Client: My target is a DUF4143 domain-containing protein from Prevotellaceae, possibly just one domain of it: MGKPRQNTWYGLAFERICMLHIPQIKKRLGIEQIYTEYYSWRSKCSTPAAQIDLLIERADHLINLCEIKYSQSPYTITKEEELHIRTRMADFVEETGVRHGILPTLITTFGIRPNAHSAIAQVQLTMDDLFDDMG

The starting binder is this nanobody: DVQLQESGGGSVQAGGSLTLSCTASGLISSINSMGWYRQAPGKERELIATIYYNGAAYYKDSVQGRFIITRDNTGDNTKSTVTLQMNRLKPEDTAVYYCNTFDVRTLTNTWGQGTRVTVSS

Co-folded model of the target and the binder:
Amino acid sequence: MGKPRQNTWYGLAFERICMLHIPQIKKRLGIEQIYTEYYSWRSKCSTPAAQIDLLIERADHLINLCEIKYSQSPYTITKEEELHIRTRMADFVEETGVRHGILPTLITTFGIRPNAHSAIAQVQLTMDDLFDDMG
Amino acid sequence: DVQLQESGGGSVQAGGSLTLSCTASGLISSINSMGWYRQAPGKERELIATIYYNGAAYYKDSVQGRFIITRDNTGDNTKSTVTLQMNRLKPEDTAVYYCNTFDVRTLTNTWGQGTRVTVSS
Repeated sequence: MGKPRQNTWYGLAFERICMLHIPQIKKRLGIEQIYTEYYSWRSKCSTPAAQIDLLIERADHLINLCEIKYSQSPYTITKEEELHIRTRMADFVEETGVRHGILPTLITTFGIRPNAHSAIAQVQLTMDDLFDDMG
Repeated sequence: DVQLQESGGGSVQAGGSLTLSCTASGLISSINSMGWYRQAPGKERELIATIYYNGAAYYKDSVQGRFIITRDNTGDNTKSTVTLQMNRLKPEDTAVYYCNTFDVRTLTNTWGQGTRVTVSS
């Protein structure tokens, strides 16, 4: 069962919007005034290659490990998705050797529907957080 | 194998203070973070504060400035203790507080049994 072609386009567009609004993300994280570096990451070792959409390395020795999810309603984190996020986090730490604390962060269009798996989203941002001043 | 021992909690009037403690023992060398989630009746469990292996701390906005998390790893590599000092408590802070550890190598969380905190107006 595949996704509708329109949903694929919206997902890619939402990812690009997030990448174009890093300053607004930093504002909502409360880290505007500290040095950061940001990038995406792809594993060299895992099969299929694990990919993290956005990492924000911070001078306060944390990394926001950001997963960007488009949905037309509040996003539901499944057991499988929770494990997937944890695995990507572990793969990233193991392959890169970073010494930062890792802070799983979900950026979703309309927020996260609470359930048994939603605790993995330690920090949550929404599309509205990216466009607060734009309405 | 990680085991958690929680202590603290109880009842206090608004404006008061309480301290929670959580000690992890066992295979603790790969623990990425230790901290507290809380769950009020009918609400979802939410992250309140956590401290990472490198000493950095994260606080949810609603407790920033009121709660202080610290870690004591001195002298005993078989145990790690975190303490949550909760100041200027409000009735909205009433919840069960769960110590949580995340182990980055085993991909597991360990949860404490929960410590009840009641703040009366």

How does it sit?

Consultant: Numbering each chain sequentially, the binder's CDR2 lies against the target's strands and loops, with Y52 on L62 and G101, N54 hydrogen-bonding to the backbone of H61 and R99, and Y58 on L103 and V123. CDR3 meets the target helix bearing R86, M89 and A90. Framework residues Y37, E44 and L47 rest on target A119, P114 and Q122, respectively. All structures and outcomes here are computed predictions, with nothing measured in an assay.

Client: What happens with N54D and F102V together?

Consultant: The pair ranks far worse than the start, and no reliable pose emerges. Aspartate lacks the amide NH2 that N54 can offer the target backbone, while valine is shorter than the ring that lay on target R86 and M89. Either could be responsible.

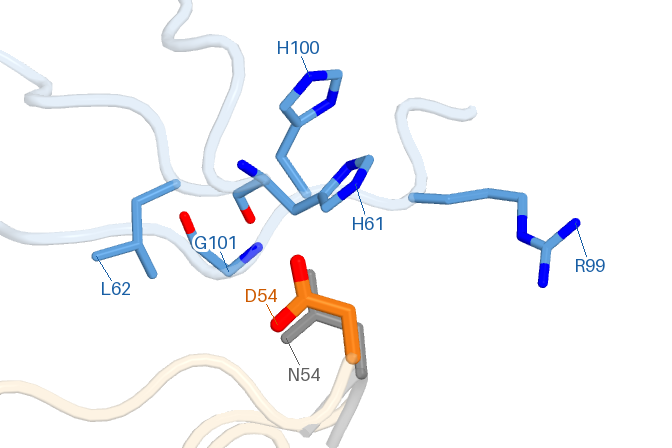
N54D laid onto the earlier pose near target H61 and R99, with the old side chain gray, the new one orange and target residues blue. The close-ups each come from a single predicted structure, whose polar contacts are dashed; a bond that most other predictions lack is treated as absent in the text.

Client: And Y52W with N54K?

Consultant: That comes out far behind in the prediction, with no dependable placement. Tryptophan may crowd the site by target L62 and G101, or lysine may be too long to replace asparagine's backbone bonds. This round cannot separate the two.

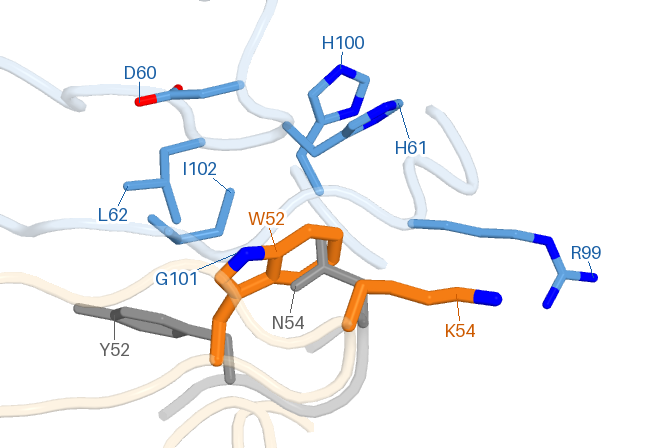
Y52W and N54K near target H61, L62, R99 and G101.

Client: How about Y52S with N109V?

Consultant: It ranks worse, and the pose is uncertain. Serine removes the ring on target L62 and G101, and valine's side chain cannot keep N109's hydrogen bond to target R86. The starting design remains the incumbent, the best so far.

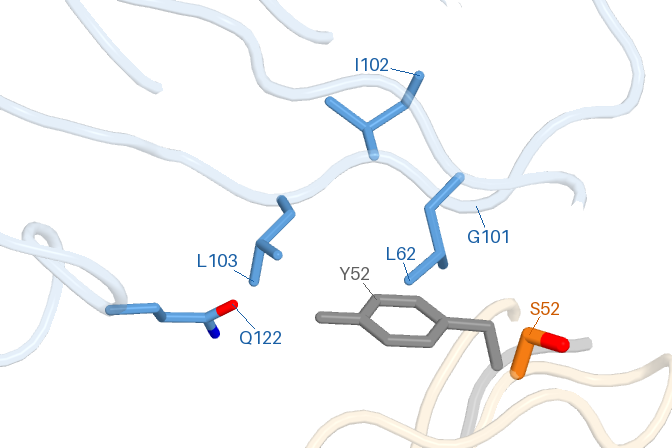
Y52S laid onto the earlier pose near target L62, G101 and Q122.

Client: What does N109S do?

Consultant: It is predicted to be helpful and joins the incumbent. Asparagine hydrogen-bonded to target R86, whereas the smaller, still polar serine only grazes it in this model. The contacts do not explain the gain.

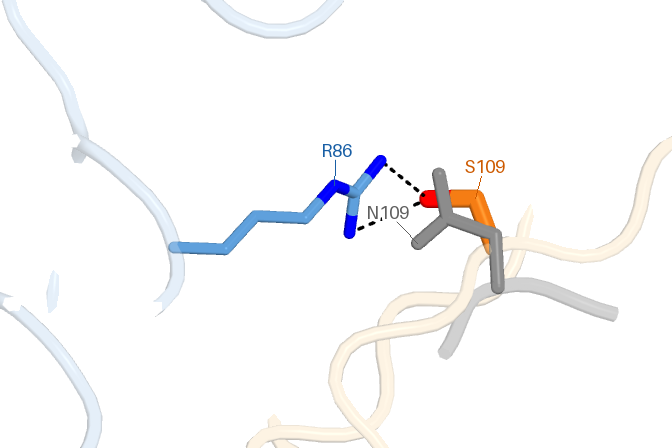
N109S beside target R86.

Client: What about Y58F?

Consultant: The change is predicted to be harmless, ranking about level, and the incumbent keeps tyrosine. Both rings rest on target L103 and V123, which suggests the hydroxyl adds little at this hydrophobic patch.

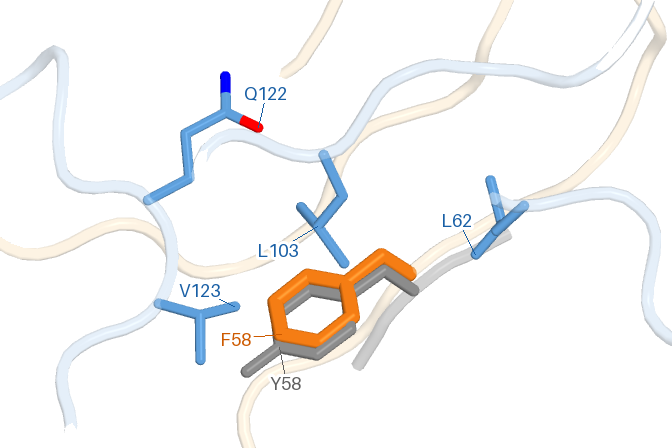
Y58F beside target L103 and V123.

Client: And Y52G?

Consultant: Predicted affinity is far lower, and the binder finds no convincing pose. Glycine gives up both the packing on target L62 and G101 and the hydrogen bond to Q122, and may loosen CDR2 too. As a lone change, it shows that position 52 matters.

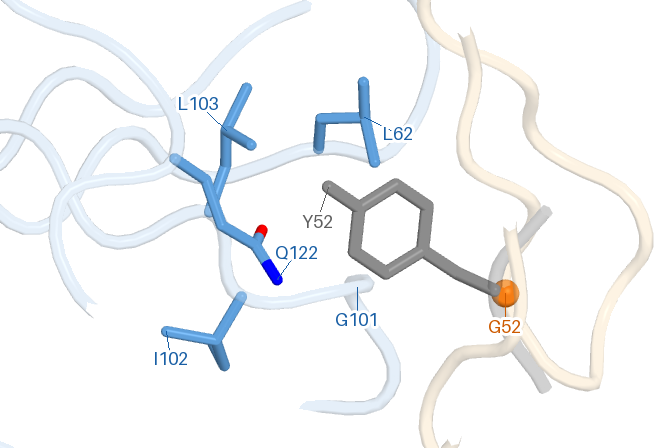
Y52G laid onto the earlier pose near target L62, G101 and Q122.

Client: How does V104Y fare in CDR3?

Consultant: It comes out behind the incumbent. Valine only brushed target M89 and A90, while tyrosine packs against M89 and I102 and hydrogen-bonds to the I102 backbone. Binder Y52 also gains contact with target I102, and binder I31 with V93. The loss has no clear explanation in these contacts, and a richer interface need not rank better.

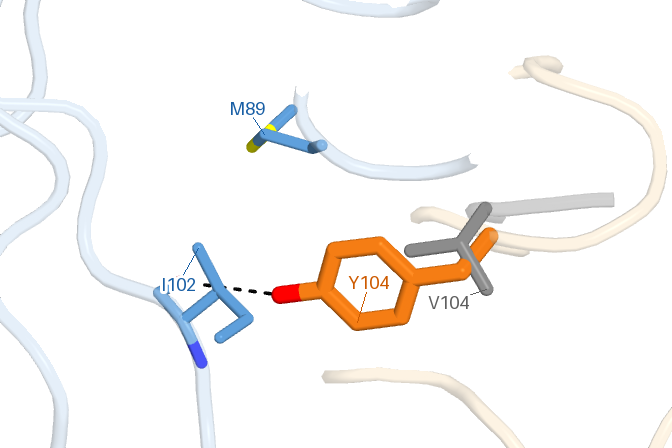
V104Y beside target M89 and I102.

Client: What if the change is Y58L?

Consultant: The design ranks worse. Tyrosine lay on target L103 and V123, but leucine scarcely reaches V123 and Q122. Elsewhere, binder Y52 loses target G101 and N54 loses its bond to the R99 backbone, although binder Y53 and F102 pick up target G101 and P104. A flat ring probably seats CDR2 better than a branched chain.

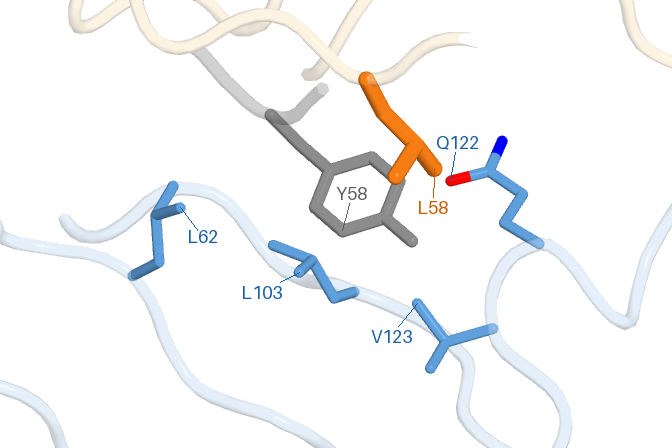
Y58L near target L103, Q122 and V123.

Client: And Y58P?

Consultant: Proline ranks far worse and leaves no trustworthy pose. It probably cannot cover target L103 and V123 as an aromatic ring does, and its restricted backbone may distort the binder.

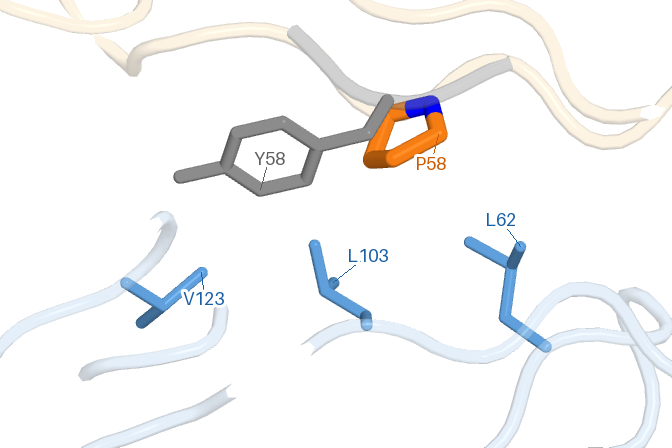
Y58P laid onto the earlier pose near target L103 and V123.

Client: What comes of N54S?

Consultant: It is predicted to be harmful. The hydrogen bonds to the backbone of target H61 and R99 disappear, leaving faint contact with R99 and G101. Serine is polar, but it seems to lack the reach and amide geometry needed to bridge those sites.

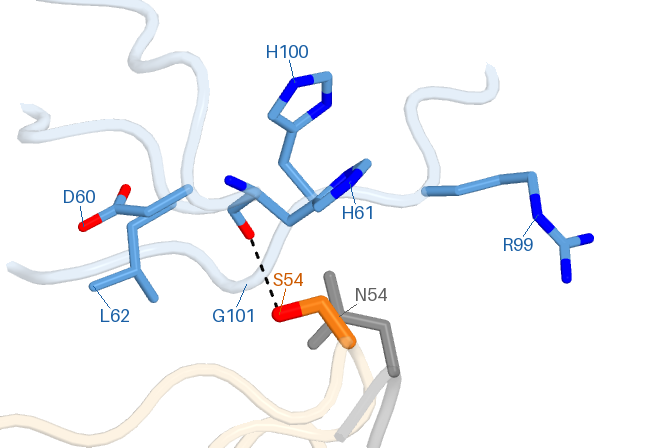
N54S near target H61, R99 and G101.

Client: How about A57D?

Consultant: Predicted affinity is lower. Both residues make only marginal contact with target L62, and binder Y37 even gains a hydrogen bond to target Q122. The contacts leave the cause open, though the charge might be unwelcome within CDR2.

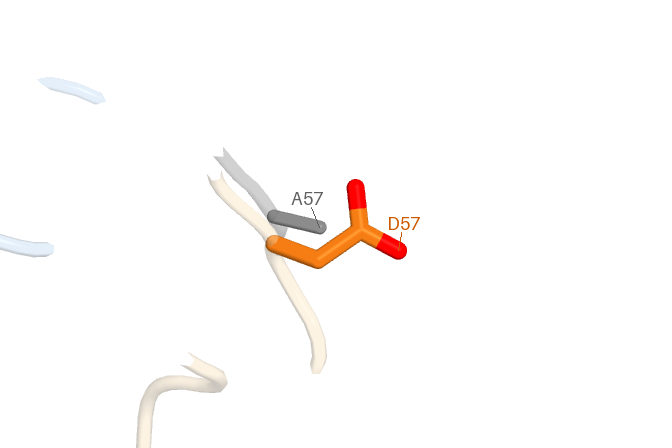
A57D, with no target residue close enough to be drawn.

Client: What is the outcome for Y52F?

Consultant: It comes out ahead and is carried forward with N109S. The hydrogen bond to target Q122 goes, as does binder Y53's packing on target R99, but the ring now lies against I102 and L103 as well as L62 and G101. I infer that this largely nonpolar site prefers a plain phenyl ring to one carrying a hydroxyl.

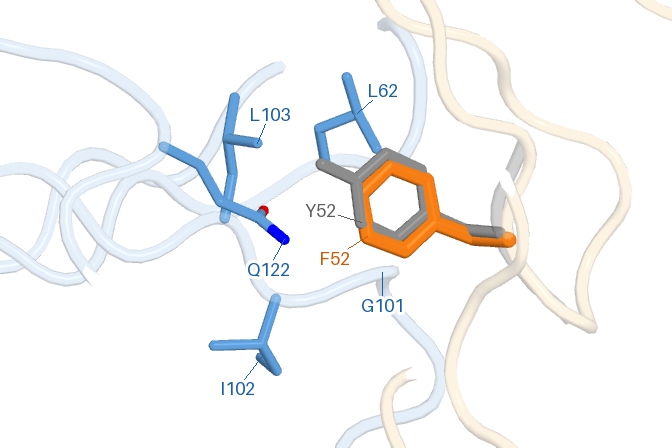
Y52F among target L62, G101, I102, L103 and Q122.

Client: And Y53V together with V104L?

Consultant: The pair ranks far better, so both enter the incumbent. Y53 had only slight contact with target V98 and R99, and valine makes no lasting contact. At 104, valine sat on target M89 and A90 in the incumbent, while leucine sits on M89, and binder L107 gains target L83. CDR3 may settle better against the helix, but neither change can be credited alone.

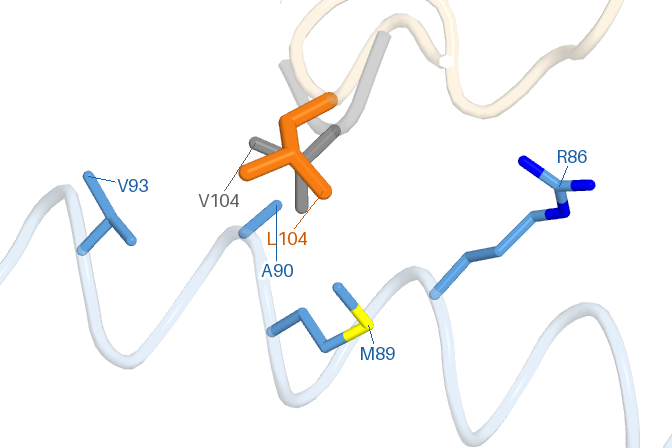
V104L near target R86, M89, A90 and V93.

Client: What about N54H with L107V?

Consultant: Together they come out far behind. Histidine packs against and hydrogen-bonds to target R99, but no longer bridges to the H61 backbone. Valine keeps target R86 yet loses L83. Binder S109, which does hydrogen-bond to R86 in the incumbent, loses that bond. Both ends of the interface give something up, so either change could be at fault.

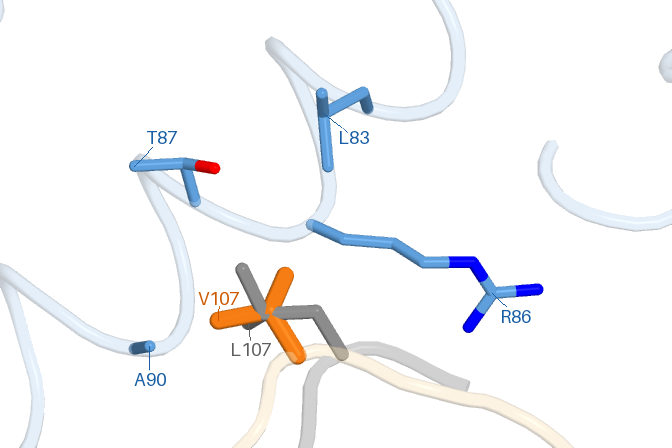
L107V near target L83 and R86.

Client: And L107Y with T108D?

Consultant: That combination ranks worse. Leucine's packing on target L83 and R86 gives way to a tyrosine that skims those residues and T87. The backbone hydrogen bond from binder 108 to target R86 is also lost. An acid near arginine looks attractive, but this aspartate hardly meets it. Each change's share is unknown.

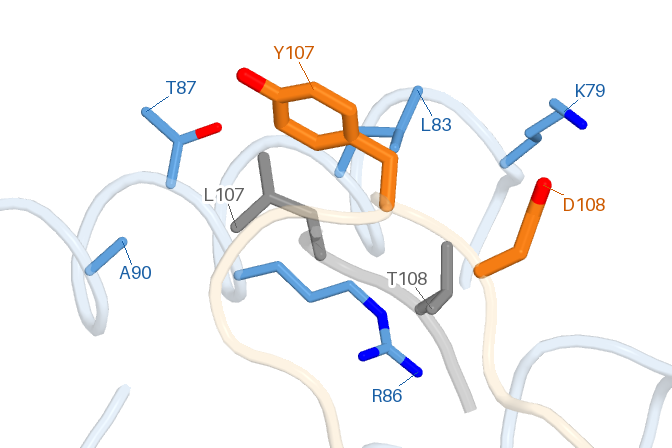
L107Y and T108D near target L83, R86 and T87.

Client: How do F102S and L107F fare?

Consultant: Their predicted affinity is lower. Binder F102 covered target R86, M89 and I120, whereas serine just brushes R86. F107 spreads over target L83, R86, T87 and A90, but binder S109 loses its bond to R86. The wider contact at 107 may fail to offset the missing ring at 102, though neither change is isolated.

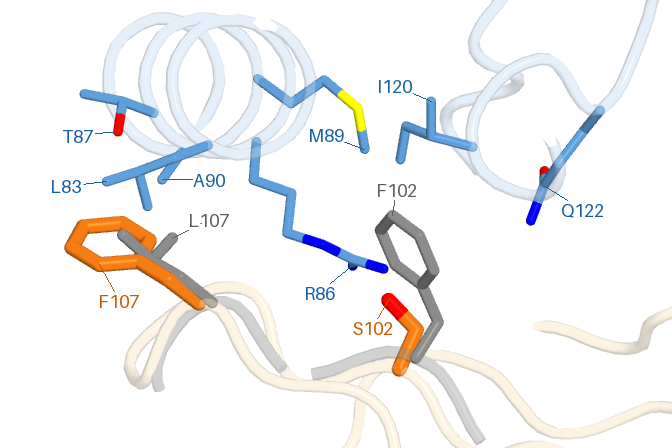
L107F and F102S near target L83, R86, M89 and I120.

Client: So which design is best overall?

Consultant: The one with Y52F, Y53V, V104L and N109S, which ranks far better than the start and has a confidently predicted interface: DVQLQESGGGSVQAGGSLTLSCTASGLISSINSMGWYRQAPGKERELIATIFVNGAAYYKDSVQGRFIITRDNTGDNTKSTVTLQMNRLKPEDTAVYYCNTFDLRTLTSTWGQGTRVTVSS

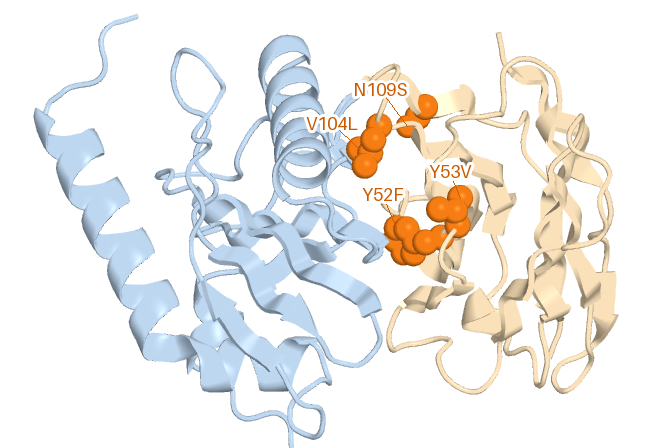
The final complex, with the target pale blue, the binder pale orange and the side chains that differ from the start as orange spheres.

Client: What does this target want from a binder?

Consultant: In CDR2, the predictions favor phenylalanine at 52 against target L62, G101, I102 and L103, asparagine at 54 bridging the backbone of H61 and R99, and tyrosine or phenylalanine at 58 over L103 and V123.

Along the target helix, they favor hydrophobic binder residues, with F102 on R86, M89 and I120, L104 on M89, and L107 on L83 and R86. The evidence for those three comes from paired changes, and L104's gain is shared with V53. Small, polar S109 and the backbone of T108 hydrogen-bond to target R86. Framework Y37, E44, L47 and W111 complete the interface around target P114, A119 and Q122, though their importance is untested.

The predictions argue against stripping the ring from binder positions 52 or 58, shortening 54 to serine, and placing aspartate at 57 or tyrosine at 104. They favor side chains that fit their sites, and extra bulk or hydrogen bonds do not guarantee that fit.